Mutating a nanobody against a fish G2/M phase-specific E3 ubiquitin-protein ligase-like protein

The target is a G2/M phase-specific E3 ubiquitin-protein ligase-like protein from Perciformes, possibly just one domain of it. The site is mostly helical, with exposed hydrophobic side chains flanked by acidic ones.

Target sequence: MLFEGQADHLIPSTSQVLVQSDLFKMAGRMIGHSFLHGGPPLTGVSPAILHVLLGGSRETATIVLEDVADIDIRETIQLLEMKTSSELTEDQRAVVNQLALSWHLPVLTKANHVWLLQSLLQHAVLGQTSKQMKQLRQGLQDTMLWPLLEARPDVVSVVFPHQSMAKCSAQGMELPTQQSI

The binder is a 124-residue nanobody with this starting sequence: QVQLQESGGGLVQAGDSLRLSCAASGRTSSVRAMGWFRQAPGKEREFVAGISLRDGSTHYADFVKGRFTISRDNVKNTVYLQMNSLKPEDTAVYYCAAGYFSKFIDQPSMMAYWGQGTQVTVSS

Predicted complex (target, then binder):
């Protein structure tokens, strides 16, 4: 599986085997080829991933907890969203601090709480998938879809639809077709 | 907050088997991964085998090649490493480790707790 997580919050798999096999580059080519020839789209990709994939900065990406695919990591980050630093038990603080240290971030303090929450989200979603996004971008750039995406950002929702739109389209409506602009 | 006690090491001949045990005690409710690492003299600590406490999946280093089996006894909070067909190159100190994230089960830097180690020596 090249993408993982929740519907409408899918992110690239962090598997090193998939990265080392260039499978995300192939996926980018397949997405571009499929769109240009009327094939099925990739649905349900996280808006944060799409933002960065298509040239947006990491600093302007809106990352939500649902974008974190791994349940243990998501639950750990959720502690910082739901509780103040003083409300964490000693065990909960230890888990948060171990995750932060694994990504070379400082341990939790009262002063850095909000910053650390955002930094953990950014690392979990964007930091962990940076090689995959580079490959995906290279694959898309190998197709004629890339100049279209650059010229018409509004096409992004057609190329990378929400799961609910694709589900609705499959039930009785034709999928959007490519249009020359 | 979590103590790990290894047992079962020793001196054996090539081709013999050993079973290592690691008993976990203390505040284990957040532990999601347990496993075994080893360190031979002059070498870095390397992953041997691990078990996810969330879904029970097992993970092995490539050099294991089916010779070792990791298992778990939930009632006793104990993890076992059955080592069969031992070779002289398996000689090392074997460490039990526990961590909070099964995703990182093969990374020593992600293990929060370590046992003191048990020596395994395999003579030719």
């Amino acid at each position: 599986m090249l993408f993982e997580g929740q519907a409408d919050h899918l992110i690239p798999s962090t598997s090193q085997v998939l990265v080392q096999s260039d499978l995300f580059k192939m996926a980018g080519r397949m997405i571009g080829h499929s769109f240009l020839h009327g094939g099925p789209p990739l649905t349900g990709v996280s808006p944060a991933i799409l933002h960065v994939l298509l040239g947006g900065s990491r600093e302007t990406a809106t990352i939500v907890l649902e974008d974190v695919a791994d349940i243990d990591i998501r639950e750990t980050i959720q502690l910082l969203e739901m509780k103040t630093s003083s409300e964490l038990t000693e065990d909960q603080r230890a888990v948060v601090n171990q995750l932060a240290l694994s990504w070379h971030l400082p341990v939790l303090t009262k002063a850095n709480h909000v910053w650390l929450l955002q930094s953990l989200l950014q690392h979990a979603v964007l930091g962990q998938t940076s090689k995959q996004m580079k490959q995906l971008r290279q694959g898309l750039q190998d197709t004629m879809l890339w100049p279209l995406l650059e010229a018409r950002p509004d096409v992004v929702s057609v190329v990378f639809p929400h799961q609910s739109m694709a589900k609705c389209s499959a039930q009785g409506m034709e999928l959007p077709t490519q249009q020359s602009i | 907050q979590v103590q790990l006690q290894e047992s079962g090491g020793g001196l054996v001949q090539a081709g013999d088997s050993l079973r290592l045990s690691c008993a976990a005690s203390g505040r284990t409710s957040s532990v999601r991964a347990m496993g075994w690492f080893r360190q031979a003299p002059g070498k870095e600590r390397e992953f041997v085998a691990g078990i996810s406490l969330r879904d029970g999946s097992t993970h092995y280093a490539d050099f294991v090649k089916g010779r070792f089996t990791i298992s778990r006894d939930n009632v006793k909070n104990t993890v076992y490493l059955q080592m069969n067909s031992l070779k002289p190159e398996d000689t090392a100190v074997y460490y039990c480790a526990a961590g909070y994230f099964s995703k990182f089960i093969d990374q020593p830097s992600m293990m929060a707790y370590w046992g003191q180690g048990t020596q395994v020596t395999v003579s030719s």

Numbering is sequential along each chain and follows no antibody scheme. The binder's CDR3 lies across target Ile73, Val95, Gln98 and Leu99, while arginines in CDR1 and CDR2 meet target Asp72, Glu75 and Asp91.

All structures and outcomes here come from computational prediction, not from an assay. Each mutant is made from, and compared with, the best design so far, called the template.

The first mutant is Y100M/M110S, in CDR3. Binder Tyr100 packs against target Ala94, Val95 and Gln98, and binder Met110 against target Ser102. The pair is predicted to be neutral for binding, so the template stands. Met100 keeps Val95 and Gln98 but loses Ala94, while Ser110 hydrogen-bonds to target Ser102 and, through its backbone, to Gln98. Binder Phe101 and Phe104 also gain packing, so losses and gains may cancel.

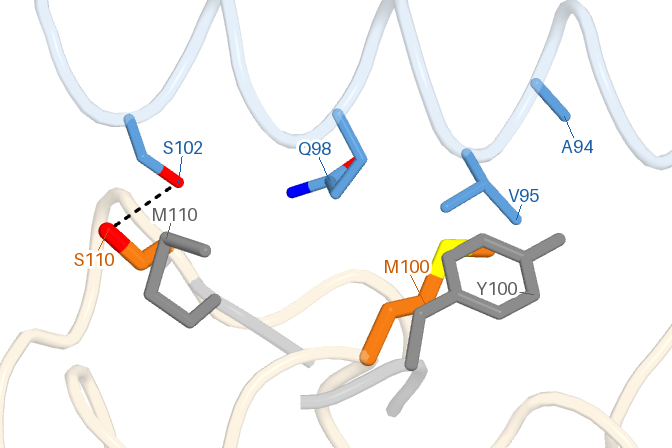
Y100M/M110S beside target Ala94, Val95, Gln98 and Ser102, with old side chains gray, new ones orange and target residues blue. Dashes in these pictures mark polar contacts in a single prediction; the description keeps to bonds found in a majority of the models.

Y100L puts leucine in place of the same tyrosine, over target Ala94, Val95 and Gln98. Once it is introduced, the nanobody becomes a far weaker binder in the model, and the mutation is dropped. No reliable complex emerges. Hydrophobicity alone seems insufficient: branched leucine may fit poorly against a helix that accommodates a flat ring or a flexible methionine.

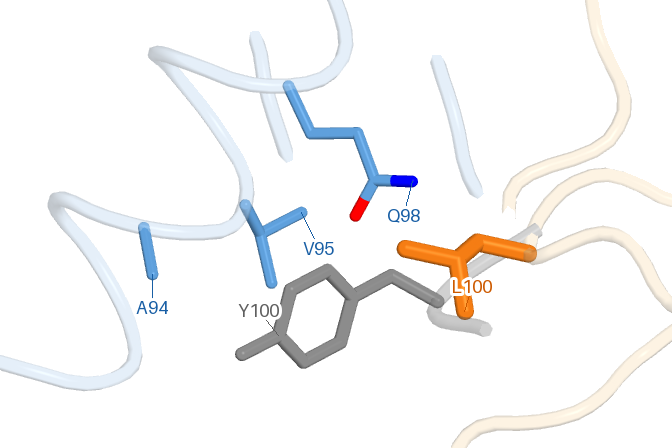
Y100L with target Ala94, Val95 and Gln98.

S30Y/S102A changes two binder serines. Ser30 in CDR1 only grazes target Asp91 and Val95, and Ser102 in CDR3 grazes target Asp72. With these mutations, predicted binding goes up, and the mutant becomes the template. Tyr30 packs against Asp91, Gln92 and Val95 and hydrogen-bonds to Gln92, while Ala102 remains marginal. A ring filling space that serine left empty is the likely explanation, although neither mutation is tested alone.

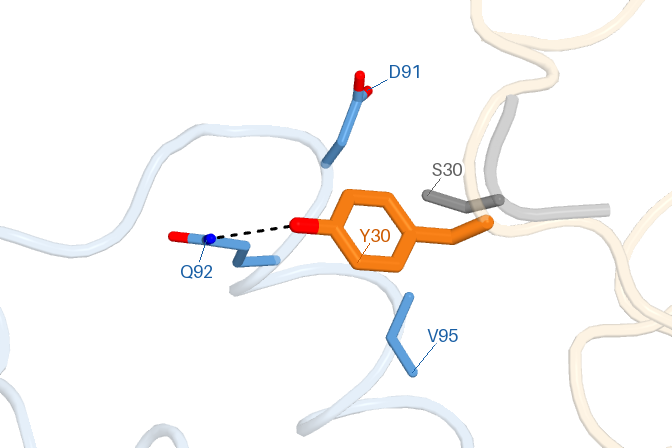
S30Y with target Asp91, Gln92 and Val95.

Next comes R32K/F101L/I105L. Binder Arg32 in CDR1 forms a salt bridge with target Asp72, and binder Phe101 sits among target Asp72, Ile73, Thr76, Val95 and Leu99. Binder Ile105 has no lasting contact. In this variant, computed recognition of the target is far poorer than in the template, which is retained. The model cannot place the binder with confidence. Leucine may underfill the hydrophobic patch, or lysine may meet Asp72 less well than arginine, but the effects cannot be separated.

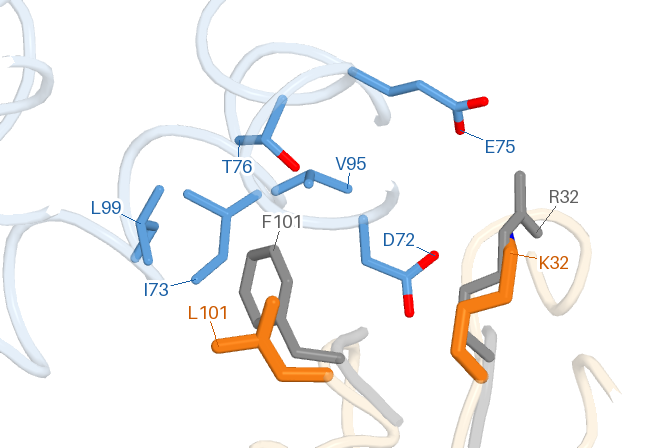
F101L and R32K with target Asp72, Ile73, Glu75, Thr76, Val95 and Leu99.

F104Y adds a hydroxyl to a CDR3 ring that rests on target Ile73. It is predicted to be favorable for binding and is carried forward. Tyr104 keeps that packing and gains a hydrogen bond to target Gln128, and the backbone of binder Ala102 now bonds to target Asp72. This mutation earns the credit by itself, probably because it reaches a polar partner without giving up hydrophobic contact.

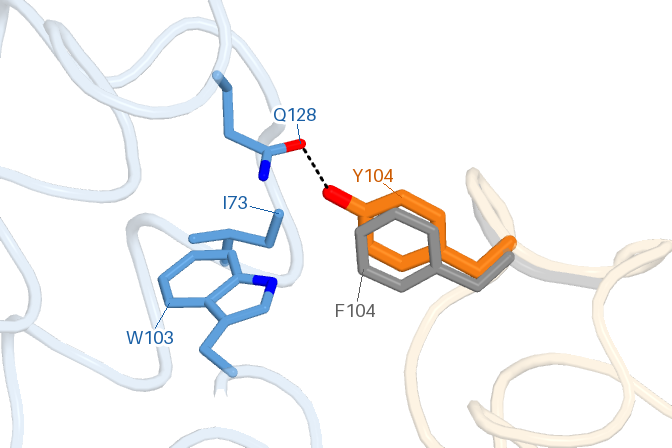
F104Y with target Ile73, Trp103 and Gln128.

Y30S/R32L/S109N alters the binder's Tyr30, on target Asp91, Gln92 and Val95, its Arg32, paired with target Asp72, and its Ser109, which brushes target Gln98 and Ser102. With all three introduced, the nanobody is predicted to be a much weaker binder, and the template is unchanged. Ser30 and Leu32 scarcely reach the target. Binder Arg27 loses its packing on Asp91, and binder Arg54 loses Ile71 and its salt bridge to Glu75. Asn109 does hydrogen-bond to target Ser102, but apparently cannot offset the loosening of CDR1 and CDR2.

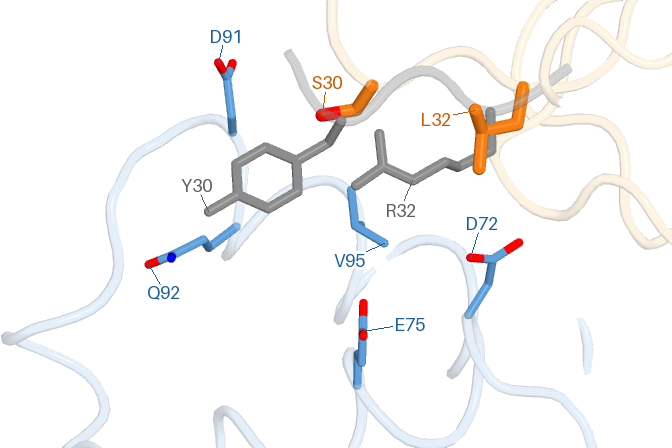
Y30S and R32L with target Asp72, Glu75, Asp91, Gln92 and Val95.

In S29N/K103Q, binder Ser29 starts at the fringe of target Asp91. Binder Lys103 starts with a salt bridge to target Glu4, a hydrogen bond to Thr14 and packing against Asp70. Modelled binding goes down, and neither mutation is kept. Asn29 stays peripheral, and Gln103 retains only the Asp70 packing. Removing a long, positive side chain from acidic surroundings is the more plausible cause.

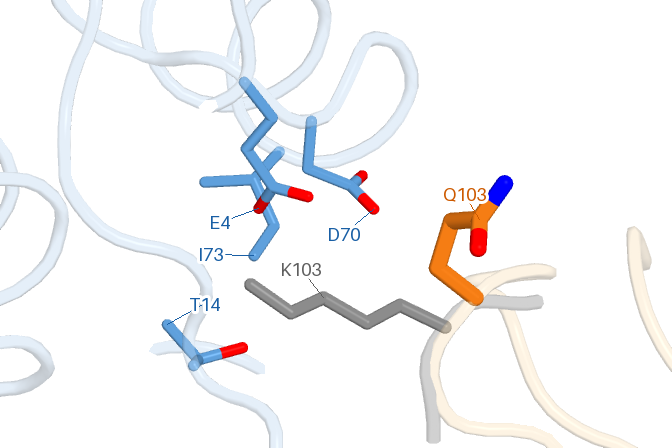
K103Q with target Glu4, Thr14, Asp70 and Ile73.

S29D/S109E makes two lightly engaged binder serines acidic, one near target Asp91 and the other near target Gln98 and Ser102. Predicted recognition is poorer than in the template, so the pair is set aside. Asp29 lies close to the like charge of Asp91, Glu109 only skims target Ser102, and binder Lys103 loses its bridge to target Glu4. Repulsion may contribute, but neither acid is tested separately.

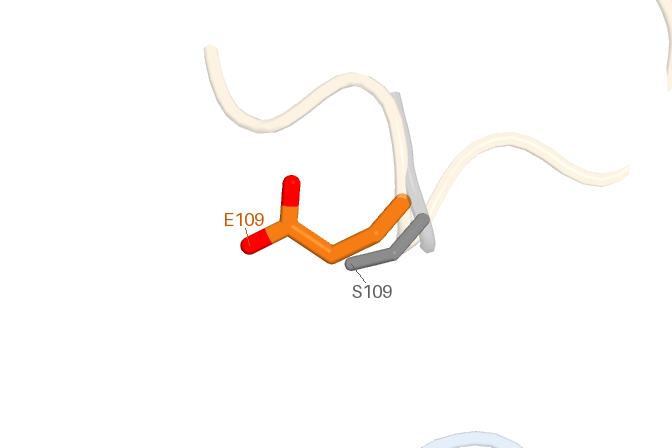
S109E, with no target residue near enough to be drawn.

R27H/Y30R changes CDR1, where Arg27 forms salt bridges with target Glu90 and Asp91, and Tyr30 covers target Asp91, Gln92 and Val95. The pair is predicted to be strongly unfavorable for binding and is discarded. His27 still packs and hydrogen-bonds with Asp91, but the salt bridges are gone. Arg30 touches Asp91 and Val95 and loses Gln92. Moving the positive charge along the loop apparently cannot replace the original arrangement.

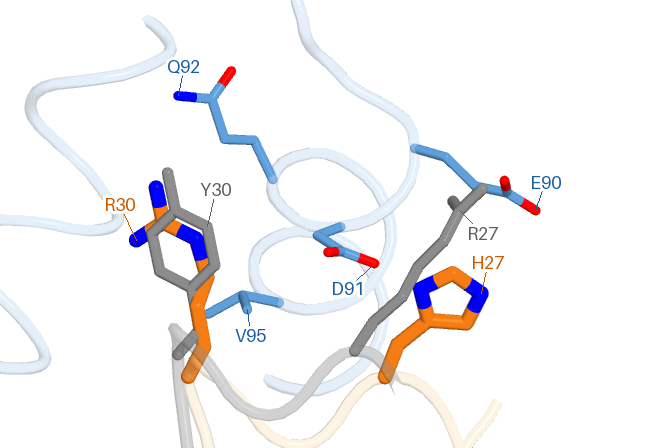
Y30R and R27H with target Glu90, Asp91, Gln92 and Val95.

Y100R/F101W/A112P is confined to CDR3. In the template, Tyr100 lies on target Val95 and Gln98, Phe101 on target Asp72, Ile73, Val95 and Leu99, and Ala112 on target Gln98. Once these mutations are introduced, the design is expected to be a far weaker binder, and the template stays. There is no dependable pose to inspect. A charge beside Val95, an oversized ring or a proline constraining the loop could each be responsible.

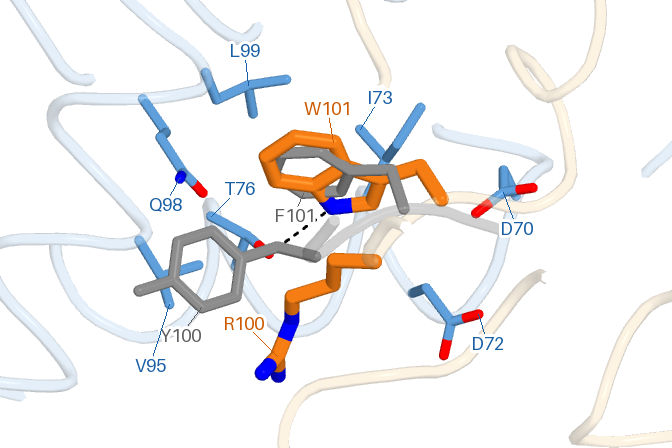
F101W and Y100R with target Asp70, Asp72, Ile73, Thr76, Val95, Gln98 and Leu99.

S29D/R32H/D106R changes binder Ser29, at the edge of target Asp91, binder Arg32, bridged to target Asp72, and binder Asp106, which has no steady contact. Predicted binding goes up, and all three mutations enter the template. His32 packs against Asp72 and hydrogen-bonds to it, while neither Asp29 nor Arg106 holds a contact. Binder Arg54 gains packing on Asp72, and the Met110 backbone bonds to target Gln98. However, the salt bridges to target Glu4 and Glu90 disappear, as does the Ala112 contact.

These contacts do not clearly explain the gain. Histidine may leave Arg54 more room, or Arg106 may suit the acidic surface from a distance. Asp29 is evidently acceptable in this combination, so its earlier showing with S109E cannot be put down to an absolute intolerance of acid.

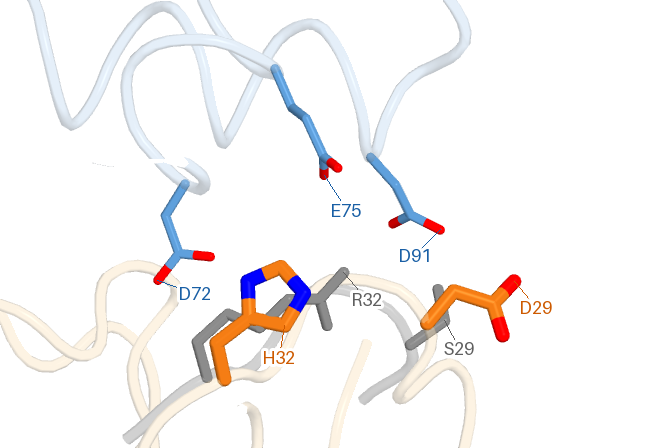
R32H and S29D with target Asp72, Glu75 and Asp91.

Y100L/K103S replaces binder Tyr100, on target Val95 and Gln98, and binder Lys103, which now hydrogen-bonds to target Thr14 and Gln128 and packs against Asp70. In this variant, modelled recognition is far poorer than in the template, and it is not kept. The binder finds no well-defined position. Serine is probably too short for the lysine's partners, but Y100L alone was already enough to unsettle the starting design.

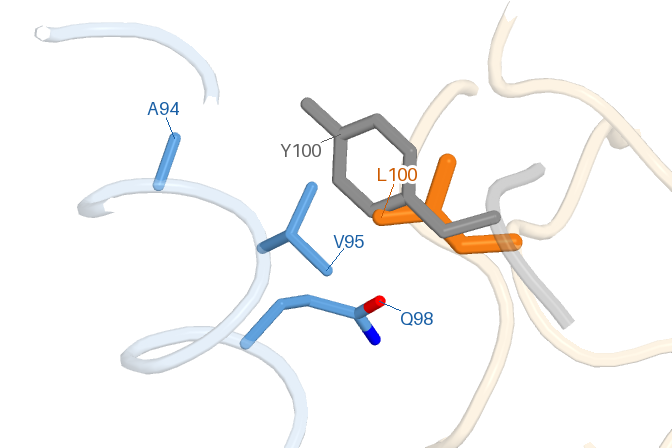
Y100L with target Ala94, Val95 and Gln98.

Y100L/K103I makes the same change over target Val95 and Gln98, with isoleucine replacing the lysine that meets target Thr14, Asp70 and Gln128. The pair is predicted to be strongly unfavorable for binding, leaving the template in place. The pose is again unresolved. Isoleucine's side chain cannot form the lysine's hydrogen bonds, though the accompanying leucine masks any cost of that.

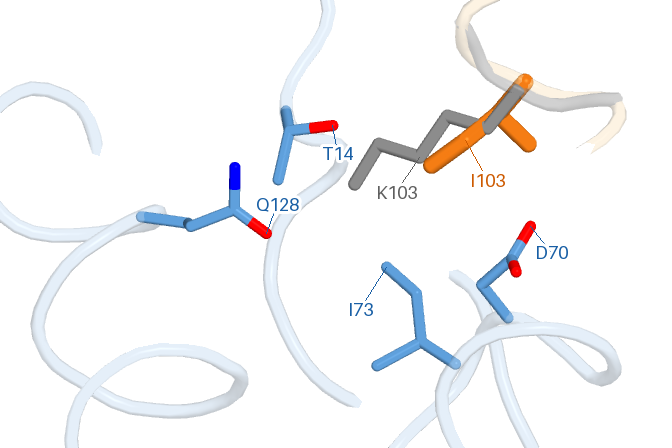
K103I, laid onto the template's pose, with target Thr14, Asp70, Ile73 and Gln128.

H32K/F101L changes binder His32, hydrogen-bonded to target Asp72, and binder Phe101, nestled among target Asp72, Ile73, Thr76, Val95 and Leu99. With both introduced, the nanobody becomes a much weaker binder in the model, and both are dropped. No trustworthy complex forms. Lys32 and Leu101 have now given this result with and without I105L, which implicates the pair without saying which member matters more.

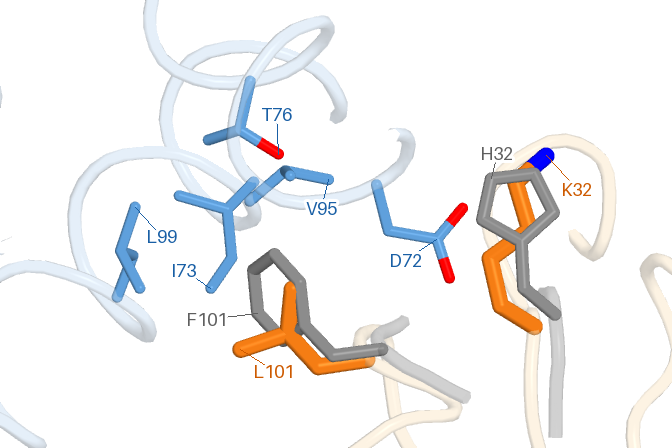
F101L and H32K with target Asp72, Ile73, Thr76, Val95 and Leu99.

R54Q removes the charge from a CDR2 residue that packs against target Ile71 and Asp72 and forms salt bridges with Asp72 and Glu75. If you make this mutation, predicted binding goes down sharply, so the template keeps Arg54. The model no longer settles on a pose. Glutamine is shorter and neutral, and presumably cannot hold the two acids as arginine does.

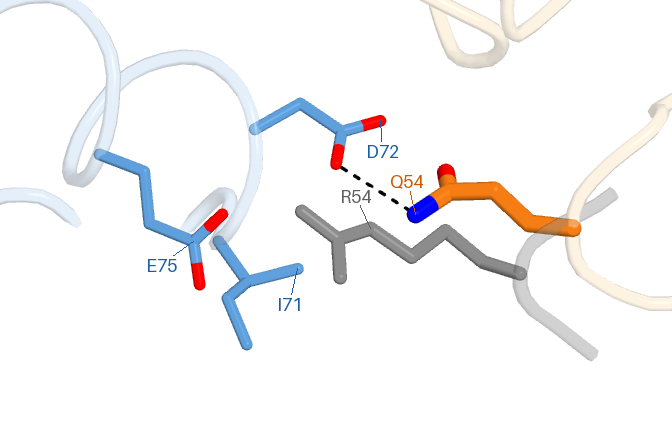
R54Q with target Ile71, Asp72 and Glu75.

Y100L is made alone in the current template, where Tyr100 packs against target Val95 and Gln98. Computed recognition is far poorer than in the template, and the tyrosine stays. The binder again lacks a reliable placement, suggesting that gains elsewhere do not make up for leucine here.

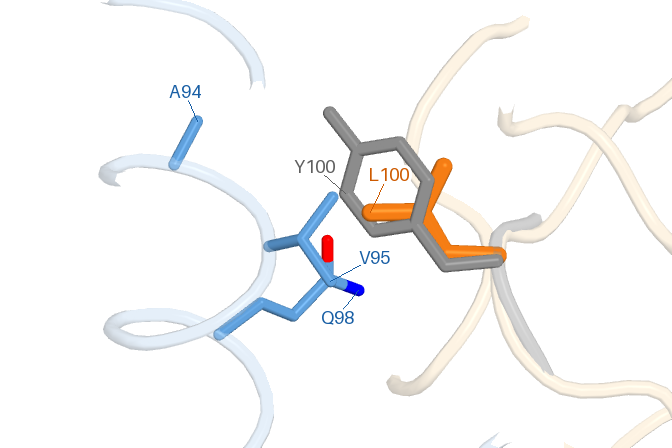
Y100L with target Ala94, Val95 and Gln98.

The best design overall carries S29D/S30Y/R32H/S102A/F104Y/D106R. It is predicted to bind far better than the starting nanobody, with a confidently modelled interface.

Final sequence: QVQLQESGGGLVQAGDSLRLSCAASGRTDYVHAMGWFRQAPGKEREFVAGISLRDGSTHYADFVKGRFTISRDNVKNTVYLQMNSLKPEDTAVYYCAAGYFAKYIRQPSMMAYWGQGTQVTVSS

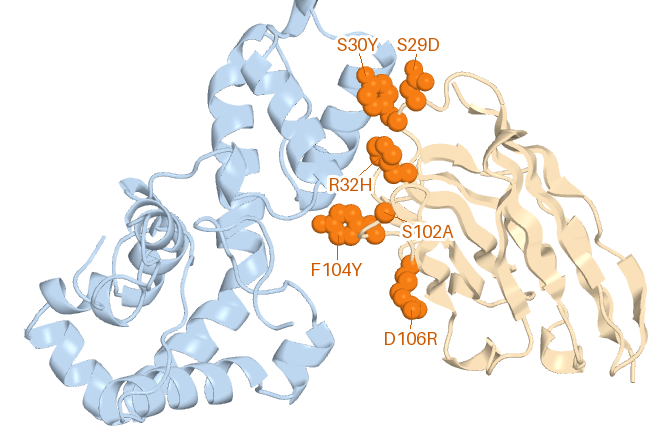
The whole final complex, with the target pale blue, the binder pale orange and side chains that differ from the start as orange spheres.

The predictions favor aromatic residues over the target's hydrophobic helical surface: binder Phe101 against Ile73, Thr76, Val95 and Leu99, and binder Tyr100 against Val95 and Gln98, with methionine tolerated at 100 alongside M110S. At the margins they favor rings that also hydrogen-bond, with binder Tyr30 reaching target Gln92 and binder Tyr104 reaching target Trp103 and Gln128. Binder Met110 adds packing on target Ser102.

Around this core, the favored designs meet target acids with long, positive binder side chains: Arg54 at Asp72 and Glu75, Arg27 at Asp91, and Lys103 near Asp70. Binder position 32 suits histidine or arginine facing Asp72. The clearest things to avoid are leucine at 100 and glutamine at 54, each predicted to be very costly alone. The evidence against replacing Arg27, Tyr30, Phe101 or Lys103, or putting lysine or leucine at 32, comes only from combined mutations and is less certain.